Client: My target is ParE4, a toxin from Hyphomicrobiales. Where does my 71-residue minibinder sit on it?

Target, possibly one domain of the protein: MSFKLSAEAEEDIIAIAEQGVRVFGAGQAKRYHDELFALFDLIAVNPCIARERDEIDPPVRIHPFKAHLVVYRIEDDETIFVQPCC

Starting binder: DENMSDEELKRFFRRRFDEVVRKLLEKGKISEAEARRAERIFQTILSMPRRSMRAAYKANMIYLLALLNEN

In silico complex, binder last:
């Protein structure tokens, strides 16, 4: 199972890195980054770990991560489409 | 970078990543265990489609370079 980031998620991850280093210092920011990517791997292995939220249109799955939400969906080719947001 | 093949881009990323991790180890900024974790994250990055791979690589290097430059 692989995963793909949306264009917005790509921009968010870079912004999180820049802000995290500036506000919290490199060490703490790197730990946050490492844990976030470990969660991406967990979702790739267990895509149904979060329930599908039908109340949202189009439906998505949401897994909380500290100060952020990892929003994703399962594509037909089993690619995880990650959309981190505030 | 836009003219590079995916394999050329991955080789460039591999060289830069290895160089930064080596420096971090030499300066005692990370442990061997932390270097192994960094390698796992790097492998995940390389598994992504090109555009996502570039973004994730950039974010990852921001953290590693910042760590390298701390006093």
């Amino acid at each position: 199972m692989s995963f793909k980031l949306s264009a917005e998620a790509e921009e968010d991850i870079i912004a999180i890195a820049e802000q995290g280093v500036r506000v919290f210092g490199a060490g703490q920011a790197k730990r946050y980054h490492d844990e976030l990517f470990a969660l991406f791997d967990l979702i790739a292995v267990n895509p149904c770990i979060a329930r599908e939220r039908d109340e949202i249109d189009p439906p998505v799955r949401i897994h909380p991560f500290k100060a952020h939400l990892v929003v994703y969906r399962i594509e037909d080719d089993e690619t995880i489409f990650v959309q981190p947001c505030c | 970078d836009e003219n590079m093949s995916d394999e050329e881009l991955k080789r460039f990323f591999r060289r830069r990543f290895d160089e930064v991790v080596r420096k971090l180890l030499e300066k005692g900024k990370i442990s061997e265990a932390e270097a192994r974790r960094a390698e796992r994250i790097f492998q995940t990055i390389l598994s992504m489609p090109r555009r996502s791979m570039r973004a994730a690589y950039k974010a990852n290097m921001i953290y590693l370079l910042a760590l390298l430059n701390e006093n």

Consultant: The site spans the target's strand at F3 to L5 and its helical stretches from A7 to V21 and A26 to D41. The binder meets it mainly through helices 2 and 3. All structures and outcomes here come from computation, with no experiment behind them. Each design is compared with the template, the best design so far.

Client: What does S52Y do in binder helix 3?

Consultant: It brings a large predicted loss. S52 hydrogen-bonds to target E10 and the backbone of target L5. Tyrosine probably holds its hydroxyl too far out to do the same, and the variant has no reliable placement.

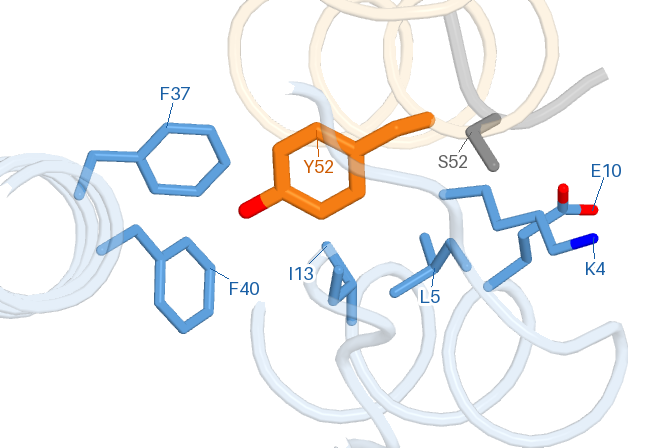
S52Y, with the old side chain gray, the new one orange and target residues, including L5, E10 and F37, blue. Throughout, dashed lines are the polar contacts of just the one model drawn; the text follows the consensus of the predictions, so the two can differ.

Client: And I62W, further along that helix?

Consultant: It scores far below the template. I62 rests against target A17 and E18. A bulky indole may not fit so close to the target helix, though the complex is too uncertain to tell.

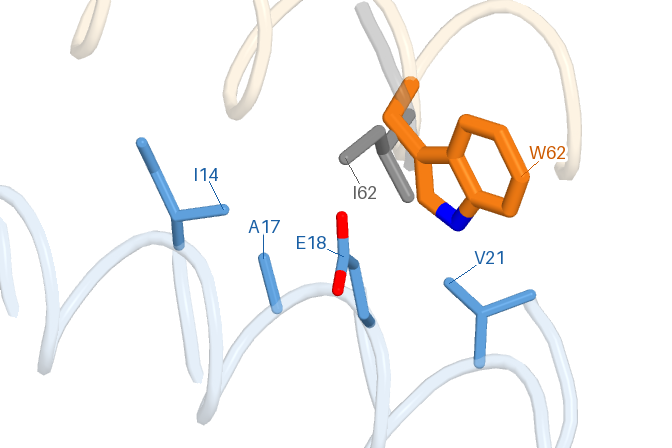
I62W beside target I14, A17, E18 and V21.

Client: What about I62P?

Consultant: Again a large predicted loss, with no dependable pose. Proline lacks the backbone NH that a helix needs, so it may distort helix 3 as well as remove isoleucine's packing.

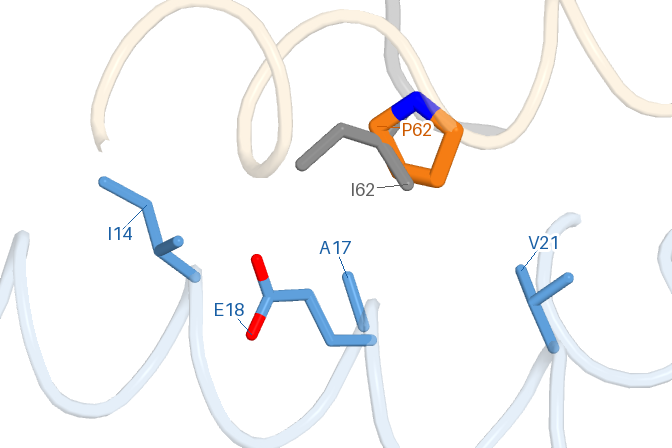
I62P with target I14, A17, E18 and V21.

Client: How does S52I fare?

Consultant: Far below the template. Isoleucine has no hydroxyl to offer target E10, and its branched side chain may crowd the nearby strand. That is inference, since the binder's position is unresolved.

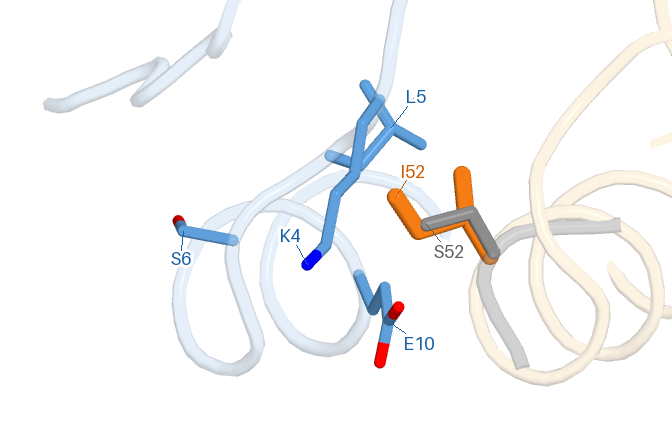
S52I laid onto the earlier pose, near target L5, S6 and E10.

Client: And A66E, near the end of helix 3?

Consultant: The predicted loss is large. A66 touches target V21, and glutamate would bring length and charge to that small nonpolar contact. No trustworthy arrangement emerges to confirm this.

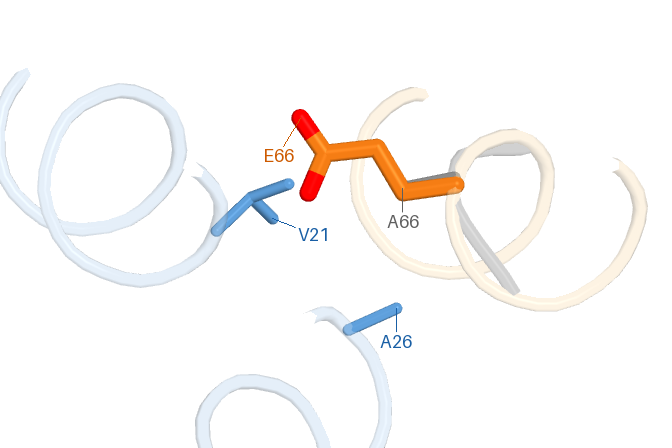
A66E overlaid on the earlier pose, with target V21 and A26.

Client: What happens with I62F?

Consultant: It scores below the template, though less severely than tryptophan or proline, and its docking is also uncertain. The surface at target A17 and E18 seems to suit a compact aliphatic side chain on a regular helix.

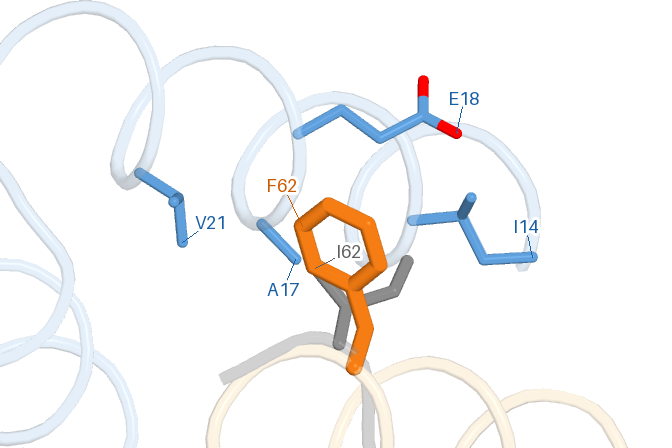
I62F near target I14, A17, E18 and V21.

Client: Suppose T44R in helix 2 comes with Y63H in helix 3?

Consultant: Together they give a predicted loss. T44 touches target F3 and hydrogen-bonds to D41, while Y63 lies among target A17, V21, A29, K30 and H33. Arginine may be too long, or histidine too polar, but the pose is unsettled and neither substitution can be singled out.

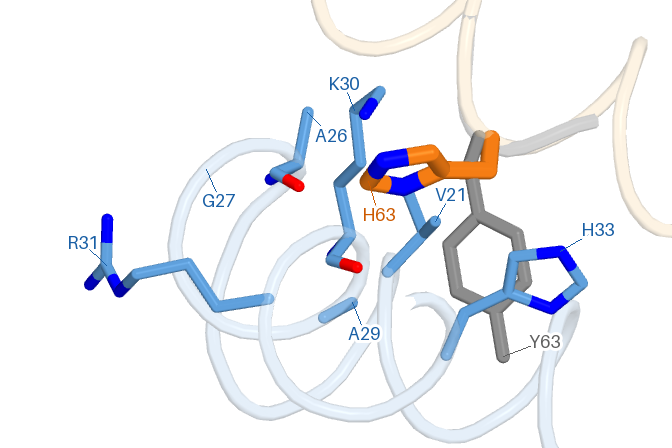
Y63H laid onto the earlier pose, among target V21, A29, K30 and H33.

Client: How about F42L in helix 2 with A56L in helix 3?

Consultant: That is a predicted gain, and both enter the template. A56 reaches only target F37, whereas L56 also meets L5 and I13, plausibly filling a hydrophobic space between strand and helices. Some contacts go, including the bond from S52 to the target's L5 backbone. Position 42 has no consistent target contact before or after, but it could affect the binder's fold, so the credit belongs to the pair.

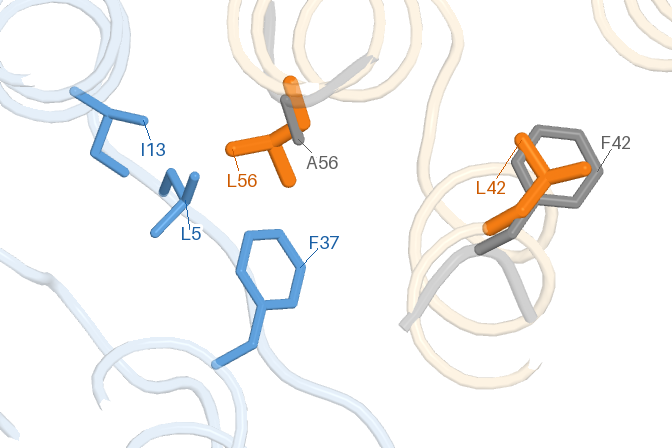
A56L and F42L, with target L5, I13 and F37.

Client: And I41W in helix 2 with K58V in helix 3?

Consultant: The design scores about level, so the template stays. W41 keeps isoleucine's contact with target F37 but loses D34, and V58 touches target I14 as lysine does. Binder R37 and A59 also lose packing. Both positions may be tolerant, or opposing effects may cancel.

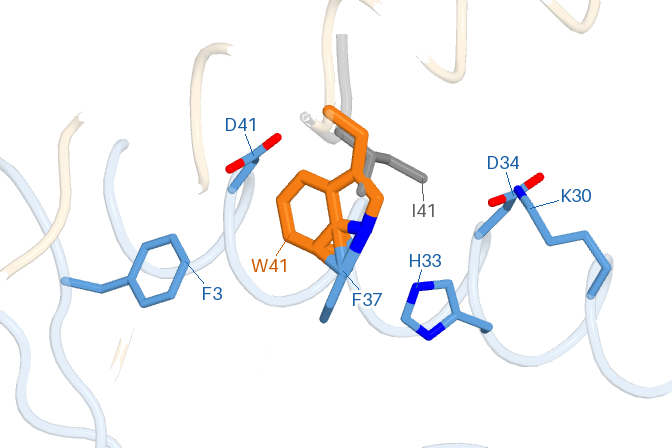
I41W near target H33, D34 and F37.

Client: What of M48H, in the loop before helix 3, with L67M in that helix?

Consultant: The pair falls far below the template. M48 lies against target F3, and L67 against target A26 and K30. A polar imidazole or a more flexible methionine could weaken that packing, but with no credible pose the cause stays open.

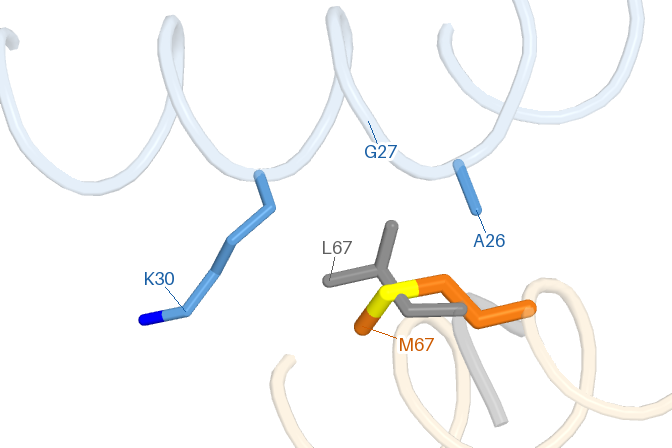
L67M beside target A26, G27 and K30.

Client: What does A55Y do in helix 3?

Consultant: It causes a large predicted loss. Tyrosine keeps alanine's contact with target E10 and adds I14. However, binder K58 loses I14, and the backbone of S52 loses its hydrogen bond to E10. The ring seems to displace its neighbors, and a bond gained from binder E70 to the target's A26 backbone does not compensate.

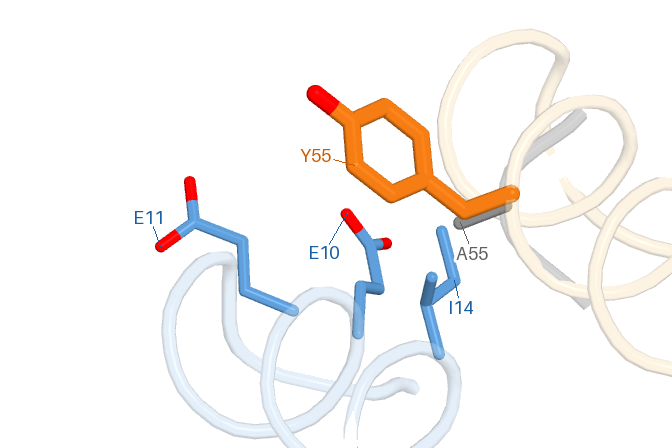
A55Y with target E10, E11 and I14.

Client: And R51Y, at the start of that helix?

Consultant: It scores far below the template. R51 leans on target A7 and E10 and forms a salt bridge with E10. The variant cannot be placed reliably, but losing the positive charge is a likely reason.

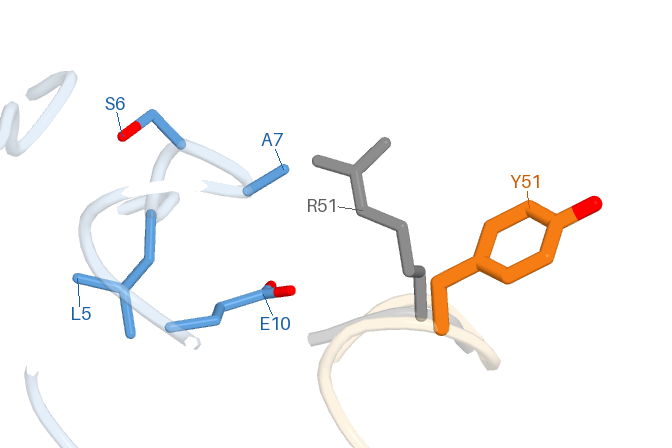
R51Y near target L5, S6, A7 and E10.

Client: What about L65N, also in helix 3?

Consultant: It scores above the template and is carried forward. Neither side chain has a steady contact with the target. Elsewhere, binder P49 regains target K4 and S52 regains L5, while T44 loses target F3 and A59 loses I14. These shifts do not clearly explain the result.

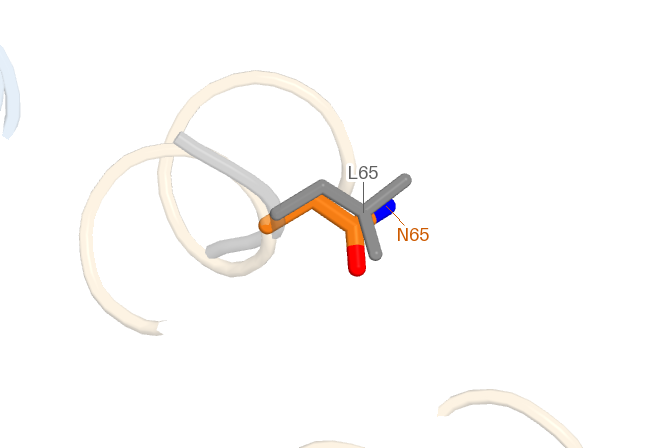
L65N, with no target residue close enough to be drawn.

Client: How does Y63V fare?

Consultant: It gives a predicted gain and joins the template. Valine keeps target A17, A29, K30 and H33, giving up V21. Binder T44, M48 and A59 pick up target F3, L5 and I14 respectively, while the contacts just regained by P49 and S52 disappear. A smaller nonpolar side chain may let the binder settle more comfortably.

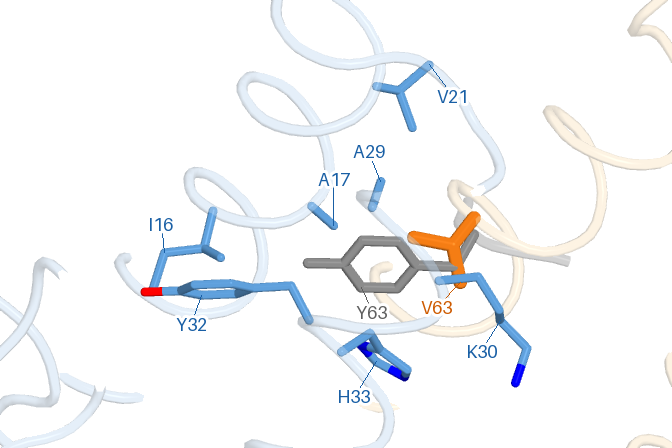
Y63V among target A17, V21, A29, K30 and H33.

Client: And S52R?

Consultant: A large predicted loss. Arginine hydrogen-bonds to the target's F3 backbone and lies along K4 and L5, but serine's bonds to E10 vanish, as does R51's packing there. As with tyrosine and isoleucine, a larger residue seems unable to replace serine's short polar link.

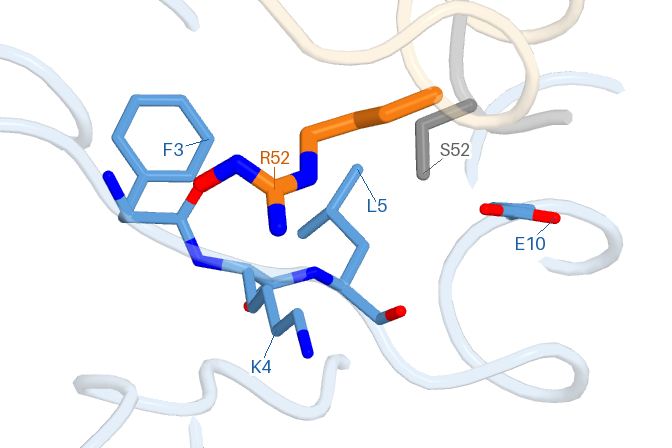
S52R with target F3, K4, L5 and E10.

Client: What does A38L do in helix 2?

Consultant: It lands far below the template. Alanine only grazes target K30, while leucine presses against it, and the new contacts include a salt bridge from binder E34 to K30. Yet binder N60 loses its hydrogen bond to target H33, and A66 loses target A26. The added bulk may push helix 3 out of position.

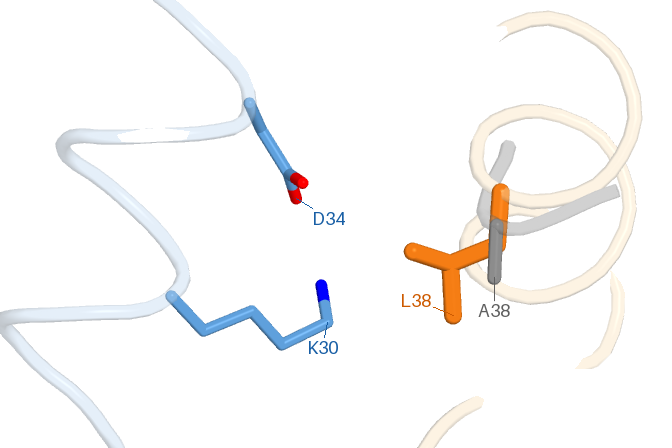
A38L beside target K30 and D34.

Client: Which design is best overall?

Consultant: The one carrying F42L, A56L, Y63V and L65N. It scores far above the start, and its interface is predicted with confidence.

Its sequence: DENMSDEELKRFFRRRFDEVVRKLLEKGKISEAEARRAERILQTILSMPRRSMRALYKANMIVLNALLNEN

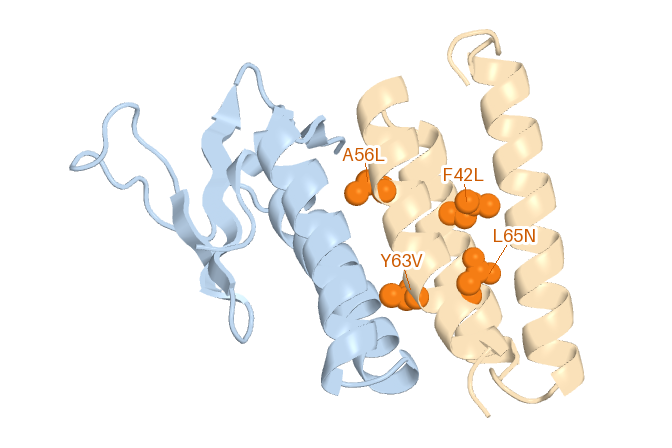
The whole final complex, with the target pale blue, the binder pale orange and side chains that differ from the start as orange spheres.

Client: So what does this target want from a binder?

Consultant: The predictions favor a closely fitted hydrophobic face with polar anchors. Binder L56, introduced alongside L42, reaches target L5, I13 and F37, while binder I41, T44, I45 and M48 cover the patch around F3 and F37. Along helix 3, small or aliphatic side chains suit the site: A55, A59, I62, V63, A66 and L67. The anchors are positively charged R51 and small, polar S52 at target E10, and N60 at target H33. Away from the interface, asparagine is favored over leucine at binder position 65.

The predictions disfavor larger residues at binder position 52, tyrosine at 51 or 55, aromatics or proline at 62, glutamate at 66 and leucine at 38. They also disfavor the pairs T44R with Y63H and M48H with L67M. Extra contacts do not appear to pay when they cost the hydrogen bonds to target E10 or H33.